A protein surface that mixes methionines and aromatic rings with polar groups poses a double problem: a binder must cover the greasy parts closely without leaving buried polar atoms short of partners. Here the surface belongs to a Panacea domain-containing protein from Paracoccaceae, and the binder is a 124-residue nanobody.

The target, possibly one domain of the full protein: MIQFRFNPVKAAQAVHQMLVWADGTLDFHTLLKAVYFADREMLNKHARPIFGATYRAMNYGPVPLQVYEMLKAEPYWLSEIGADEYPWVRQGSRVSVIRGDNRNPETDHLARIELELLESALNKSRGMTFDQRTRETHGMDWVQGTQRYDERMAYEDMIAPDHPLREELIEDLEAMGPRIVL

The starting nanobody: QVQLQESGGGLVQAGGSLRLSCAASEHTSDAIFIGWFRQAPGKEREFVAAIILSGGTTYYADSVKGRFTISRDNAKRTQYLQMSSLKPEDTAVYYCAALYPGRSSDPGRPEWYWGQGTQVTVSS

Structure prediction before any mutation:
């Protein structure tokens, strides 16, 4: 199974930037599915994910677990990103920027292509209802995840079945995935 | 709640064809996944073919690509697996499966439904 080393600084920057693009607030479902859309596109077009998150096949679609923990304001990730607090607050199933942090967030750990994919994915996700996002993300990669004991989704299954280099990509990422600096 | 019934299994010589059918007690239009799995003696159950209803995309295991075709007829609440160029390695019990959203006593939780299976035996 392909595995990556999660990059918490990139994830925190991406969440902050997506909140700013969304005029300061997003619900969990819209945000988490935007992350999934961006990661899937990055994987298929550029042979790697953006963050290296662990995906779980949860009831309403794929969930990048470490990003979900950050949205819930889990304190563990604060030390990993070198911060005393997140630039957002959680209110139920929504996150909102802290007043004064809704300008240009730091994005120095995100490549230009990663920012482009995140913005496109956010616009796509925001253009959907909850039910549409759920249906659109109950794909084969999610279905395969539901059959695993821990409901973990495989990056192999997120690669398009007709990807021209599918077998080579899987072989390369199985060998090198944990060593790739994202 | 959802009941799935397979038919069309049997004994066939290598190179032959069979069509499996799976009748559902409910319409499959609100399913997430409809498809087929198989289990040979002493082996784990393995994926064969599916339709993901969001987008209508079909999927096949590498071992059956080009030889098997999955389809469905919503009016008859039936899905089909057309098997061609059968090999002895295709010998297994074939199970129809479907995944539906929120149909149990735990609303919002997707739930798998399985048929009882139909035997396919391919002789050399």
């Amino acid at each position: 199974m392909i595995q990556f080393r999660f990059n918490p600084v990139k994830a925190a920057q991406a969440v902050h930037q997506m909140l700013v693009w969304a005029d300061g607030t997003l619900d969990f479902h819209t945000l988490l599915k935007a992350v999934y859309f961006a990661d899937r596109e990055m994987l298929n077009k550029h042979a790697r994910p953006i963050f290296g998150a662990t995906y779980r096949a949860m009831n309403y679609g794929p969930v990048p677990l470490q990003v979900y923990e950050m949205l819930k304001a889990e304190p563990y990730w604060l030390s990993e990103i070198g911060a005393d607090e997140y630039p957002w607050v959680r209110q139920g199933s929504r996150v909102s920027v802290i007043r004064g942090d809704n300008r240009n967030p730091e994005t120095d750990h995100l490549a230009r292509i990663e920012l482009e994919l995140l913005e496109s994915a956010l616009n796509k996700s925001r253009g959907m209802t909850f039910d549409q996002r759920t249906r659109e993300t109950h794909g084969m990669d999610w279905v395969q995840g539901t059959q695993r004991y821990d409901e973990r989704m495989a990056y192999e299954d997120m690669i398009a079945p007709d990807h021209p280099l599918r077998e080579e990509l899987i072989e390369d990422l199985e060998a090198m995935g944990p060593r790739i600096v994202l | 709640q959802v009941q799935l019934q397979e038919s069309g299994g049997g004994l066939v010589q290598a190179g032959g064809s069979l069509r499996l059918s799976c009748a559902a007690s409910e319409h499959t239009s609100d399913a997430i996944f409809i498809g087929w799995f198989r289990q040979a003696p002493g082996k784990e159950r393995e994926f064969v073919a599916a339709i993901i209803l969001s987008g209508g995309t079909t999927y096949y295991a590498d071992s059956v690509k080009g030889r098997f075709t999955i389809s469905r007829d919503n009016a008859k609440r039936t899905q089909y697996l057309q098997m061609s160029s059968l090999k002895p390695e295709d010998t297994a019990v074939y199970y129809c499966a479907a995944l539906y959203p929120g149909r149990s006593s735990d609303p919002g939780r997707p739930e798998w439904y399985w048929g009882q299976g139909t035997q396919v035996t391919v002789s050399s």

All structures and effects on binding are computed estimates, and none has been checked by experiment. Numbering runs sequentially along each chain and follows no antibody scheme.

At the start, the binder's I32 and F33 (loop CDR1), F47 (framework), I52 and Y59 (CDR2), and L99, P110 and W112 (CDR3) gather around the target's largely helical stretch from H138 to Q147. The binder's S54 hydrogen-bonds to the backbone of target R135. Each trial modifies the best design so far, called the template.

Problem 1. Does D106Q reduce the binder's affinity for the target?

Solution. No, predicted affinity increases. This CDR3 residue makes no steady target contact as either aspartate or glutamine, so contacts do not explain the gain. Removing a negative charge may help against a target that is acidic overall. D106Q joins the template.

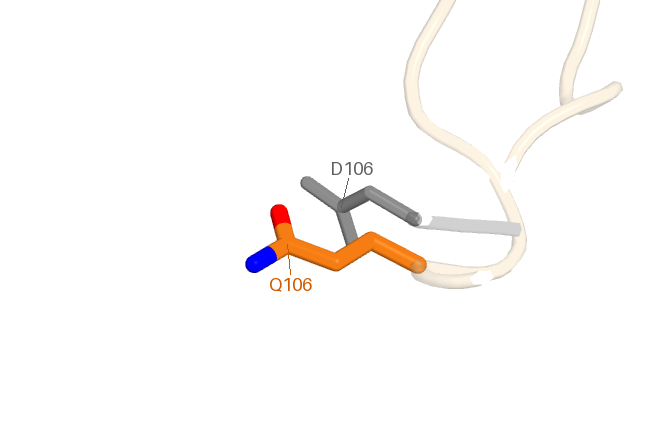
D106Q, with the old side chain gray and the new one orange; target residues, blue in close-ups, are too distant to appear here. Dashes in these pictures mark polar contacts in a single prediction; the description keeps to bonds found in a majority of the models.

Problem 2. Is the P101K/P107F variant a stronger or weaker binder than the template?

Solution. Weaker, by prediction. In CDR3, P101 has no lasting partner and P107 only grazes target Y60. Afterward, K101 lies against the target's N59, Y60 and H138, while F107 meets a hydrophobic patch of target F28, L32, M58, V63 and Y68. The binder shifts, gaining backbone hydrogen bonds to target N59 but losing contacts with R135, G139 and M140. Those losses may outweigh the gains, and neither substitution is kept.

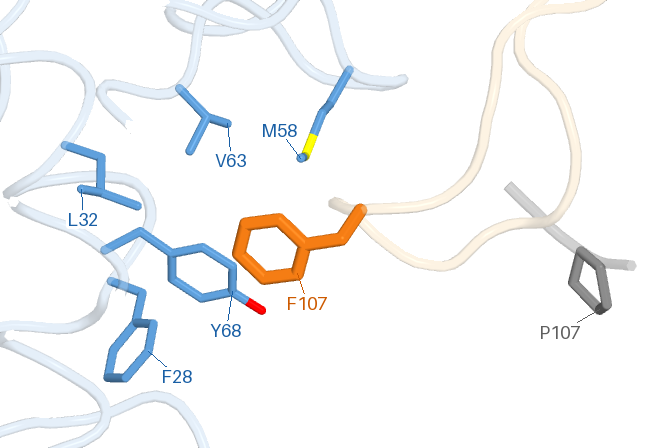
P107F beside target F28, L32, M58, V63 and Y68, with the old binder laid onto the new pose.

Problem 3. Relative to the template, is the P101K variant a tighter or a looser binder?

Solution. Much looser, in the model. Like the proline, this CDR3 lysine finds no steady partner, and the binder loses both the S54 hydrogen bond to target R135 and the R109 contact with target N59. Since P101K fares worse alone, P107F probably offsets some of its cost in trial 2. The template stands.

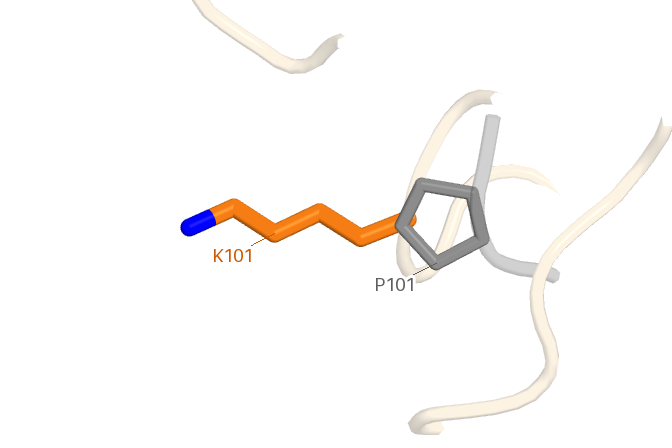
P101K, with no target residue near enough to draw.

Problem 4. Does L99F reduce the binder's affinity for the target?

Solution. Yes, computed affinity falls sharply. L99 in CDR3 rests against target W142, whereas the variant cannot be placed reliably on the target. Both side chains are hydrophobic, so the larger, rigid ring may simply fit badly. Leucine stays.

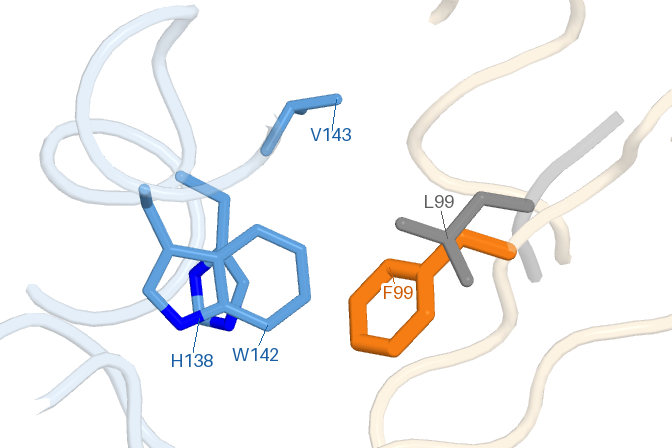
L99F with target H138, W142 and V143.

Problem 5. Is the G108I variant a stronger or weaker binder than the template?

Solution. It is predicted to be far weaker. G108 in CDR3 lightly brushes target N59 and Y60, and with isoleucine no trustworthy binding arrangement emerges. Glycine allows backbone angles and close approaches that a branched side chain resists, and the loop may need that freedom. Glycine remains.

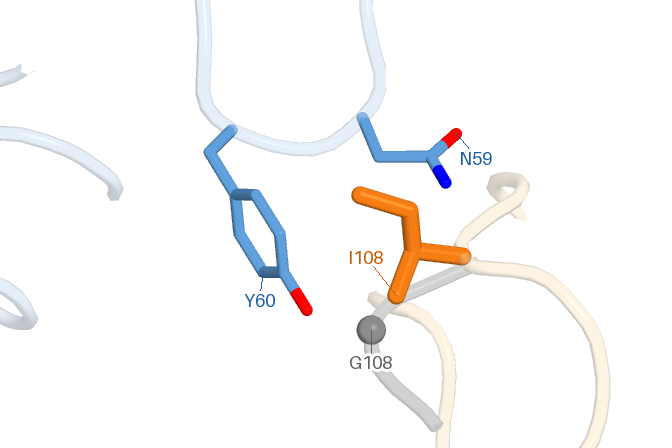
G108I near target N59 and Y60, with the variant laid onto the earlier pose.

Problem 6. Relative to the template, is the G102P/P107L variant a tighter or a looser binder?

Solution. Far looser, as modeled. In the template's CDR3, G102 has no stable contact and P107 just reaches target Y60. The variant's position on the target is uncertain. Adding one proline and removing another could reshape the loop, but the two effects cannot be separated. Both substitutions are dropped.

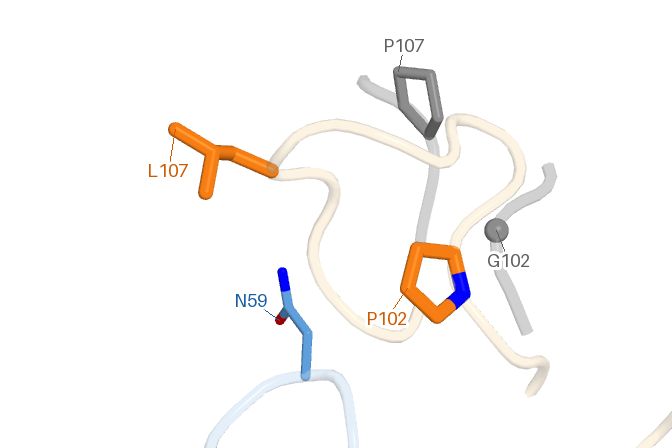
G102P and P107L near target N59, with the variant laid onto the earlier pose.

Problem 7. Does combining P101K, G102T and P107F reduce affinity for the target?

Solution. Yes, modeled affinity decreases. Three CDR3 positions with little prior contact now engage: K101 touches target N59 and Y60, T102 makes a backbone hydrogen bond to N59, and F107 covers the hydrophobic patch. However, the binder shifts, its F33 leaving target M140 and its I52 leaving G139 and M140. As in trial 2, CDR3 seems to gain at the other loops' expense. The template is unchanged.

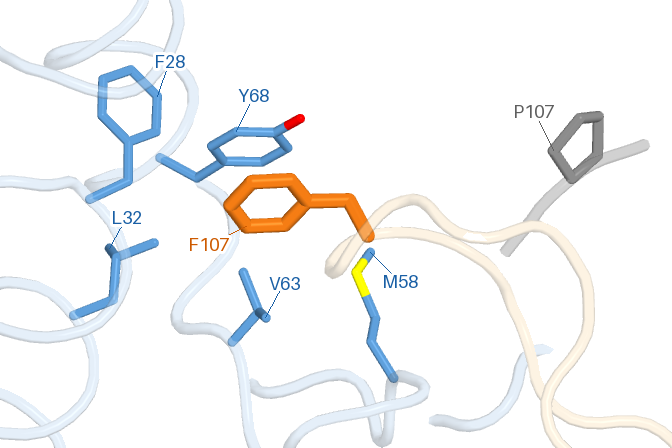
P107F among target F28, L32, M58, V63 and Y68, with the old binder laid onto the new pose.

Problem 8. Is the S29P variant a stronger or weaker binder than the template?

Solution. Much weaker, according to the prediction. S29 in CDR1 only skims target R135, yet the variant has no convincing placement. So faint a contact hardly explains the loss; proline may instead distort the loop by restricting its backbone. Serine is retained.

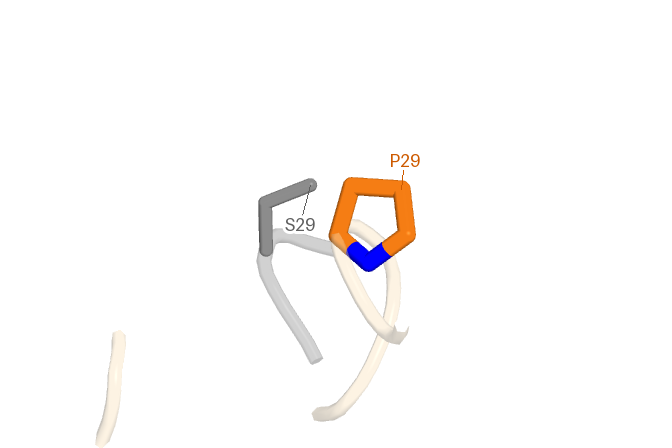
S29P laid onto the earlier pose, with no target residue near enough to draw.

Problem 9. Relative to the template, is the I52Y/L53Y/Y59V variant a tighter or a looser binder?

Solution. It is expected to be far looser. In CDR2, I52 contacts target G139 and M140, L53 grazes R135, and Y59 lies against M140 and P161. The variant yields no dependable complex. Two added rings may crowd this region while valine leaves a gap, though no single substitution can be blamed. None carries forward.

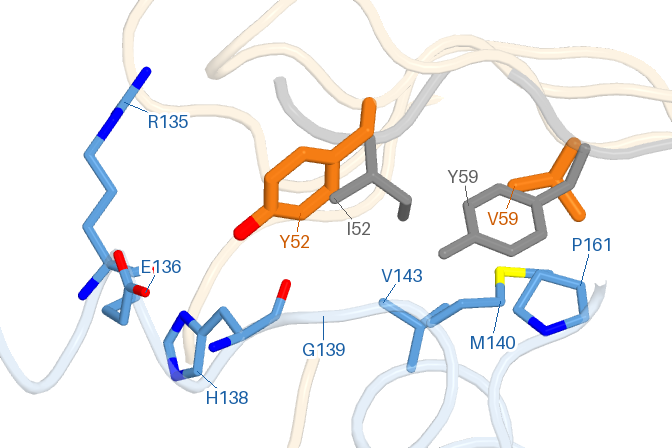
I52Y and Y59V laid onto the earlier pose, near target R135, E136, H138, G139, M140, V143 and P161.

Problem 10. Does combining F33W, L99F and G108N reduce affinity for the target?

Solution. Yes, predicted affinity drops steeply. In the template, F33 of CDR1 covers target M140 and V143, while L99 and G108 of CDR3 meet target W142 and brush N59 and Y60, respectively. How the variant would sit is unresolved. L99F is very costly alone and could account for this, leaving the other two substitutions hard to judge. All three are discarded.

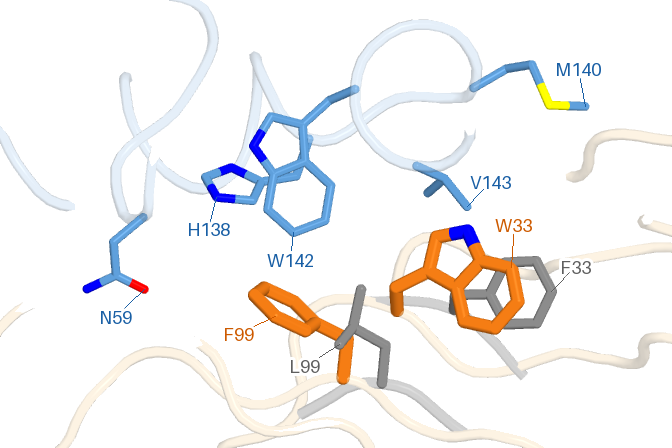
F33W and L99F with target N59, H138, M140, W142 and V143.

Problem 11. Is the L53Q variant a stronger or weaker binder than the template?

Solution. Weaker, in the calculation. L53 in CDR2 makes glancing contact with target R135. Glutamine holds no steady contact, and the neighboring S54 no longer rests against that arginine. Leucine may help seat this edge of the loop along the arginine's hydrocarbon stem, and it stays.

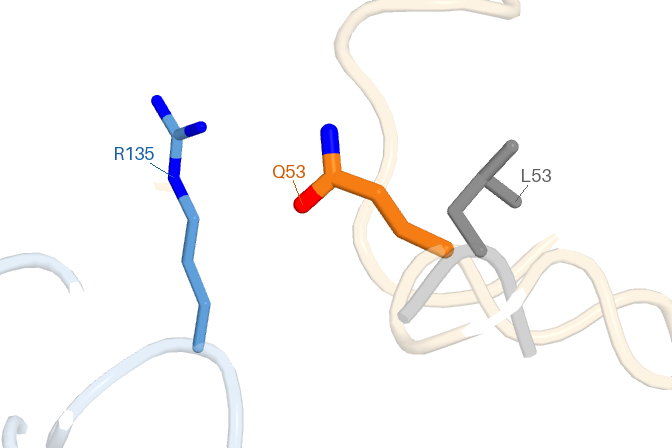
L53Q beside target R135.

Problem 12. Relative to the template, is the I32F/I52W variant a tighter or a looser binder?

Solution. Tighter, by prediction. Binder position 32 in CDR1 moves from target H138 and W142 to N59, Y60 and H138, while position 52 in CDR2 trades target G139 and M140 for H138. Flat aromatic faces plausibly suit these rings and the asparagine's amide.

As the binder shifts, its G102 gains a backbone hydrogen bond to target N59, and its P107 reaches target M58 and Y68. Its F33 leaves target M140, R109 leaves N59, and S54 loses the bond to R135, so such losses need not be decisive. Both substitutions enter the template, with their separate contributions unknown.

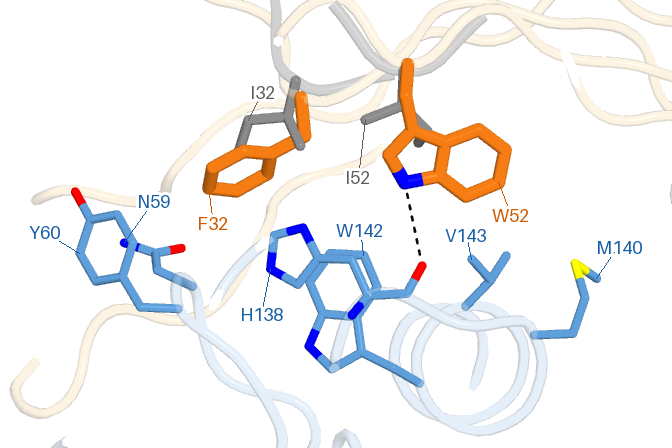
I32F and I52W with target N59, Y60, H138, M140, W142 and V143, the old binder laid onto the new pose.

Problem 13. Does combining F32I and P107F reduce affinity for the target?

Solution. Yes, computed affinity decreases. In CDR3, F107 extends the proline's contacts with target M58 and Y68 to F28, L32 and V63. In CDR1, isoleucine keeps target N59 but gives up Y60 and H138. The binder's P110 also parts from target A57 and W142. Losing the ring at position 32 may cost more than F107 adds, although neither is tested alone. The template stands.

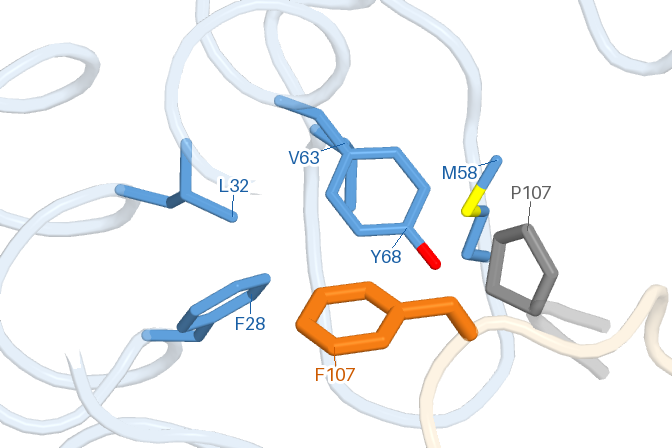
P107F with target F28, L32, M58, V63 and Y68.

Problem 14. Is the P101K/G102T variant a stronger or weaker binder than the template?

Solution. Far weaker, as modeled. In CDR3, K101 loses the proline's slight touch on target N59, and position 102 exchanges its backbone hydrogen bond to N59 for hydrogen bonding to target Y60. Other contacts form, but the binder's F32 leaves target N59, R109 leaves M58, and W112 loses its hydrogen bond to T146. Trial 3 makes lysine the likelier cause. Neither substitution is adopted.

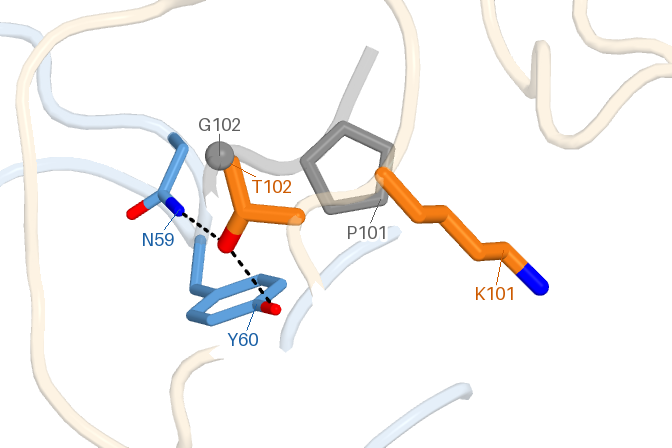
G102T and P101K near target N59 and Y60, with the old binder laid onto the new pose.

Problem 15. Relative to the template, is the W52M/G102T/P107F variant a tighter or a looser binder?

Solution. It is predicted to be much tighter. M52 in CDR2 keeps the tryptophan's contact with target H138 and adds R135. In CDR3, T102 preserves the backbone hydrogen bond to target N59, and F107 spreads beyond M58 and Y68 across the hydrophobic patch. The binder's F47 and Y59 both gain target V143, although its R109 and P110 shed some contacts. Flexible methionine may let CDR2 settle while F107 occupies the patch, but the credit belongs to the combination. All three are kept.

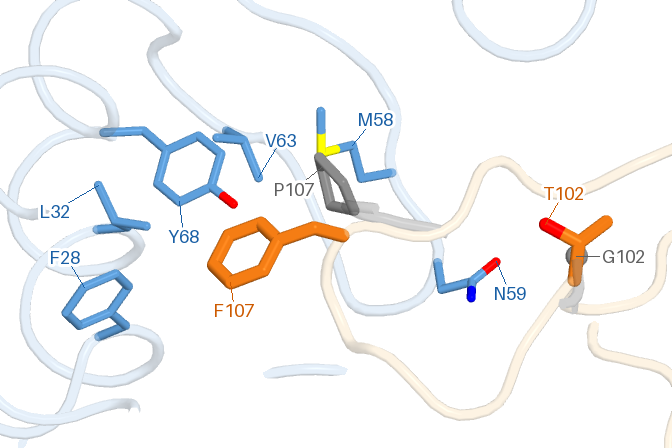
P107F and G102T with target F28, L32, M58, N59, V63 and Y68.

This design is the best overall, with far better predicted binding than the start and a confidently modeled interface. It carries I32F, I52M, G102T, D106Q and P107F.

The final nanobody: QVQLQESGGGLVQAGGSLRLSCAASEHTSDAFFIGWFRQAPGKEREFVAAIMLSGGTTYYADSVKGRFTISRDNAKRTQYLQMSSLKPEDTAVYYCAALYPTRSSQFGRPEWYWGQGTQVTVSS

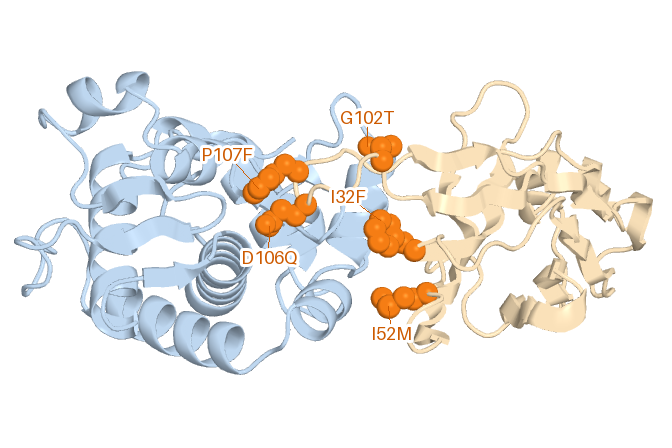
The final complex, with the target pale blue, the binder pale orange and side chains that differ from the start as orange spheres.

The predictions favor a binder that holds two target regions at once. Along the target's R135 to Q147 stretch, they favor aromatics at binder positions 33, 37, 47, 59 and 112, aliphatic leucine at 53 and 99, and flexible methionine at 52. On the target's patch of F28, L32, M58, V63 and Y68, they favor phenylalanine at binder position 107, which gives a net gain only alongside F32, M52 and T102. The binder's F32 ring links the regions by touching target N59, Y60 and H138.

Polar contacts complete the modeled fit. Binder residues 102, 105 and 108 make backbone hydrogen bonds to target N59, S54 bonds to target R135, R109 forms a salt bridge with target E151, and neutral Q106 lies against target H29 and Y60. The predictions argue against lysine at binder position 101, phenylalanine at 99, isoleucine at 108, proline at 29 and glutamine at 53, and against extending CDR3's contacts at the expense of the other loops.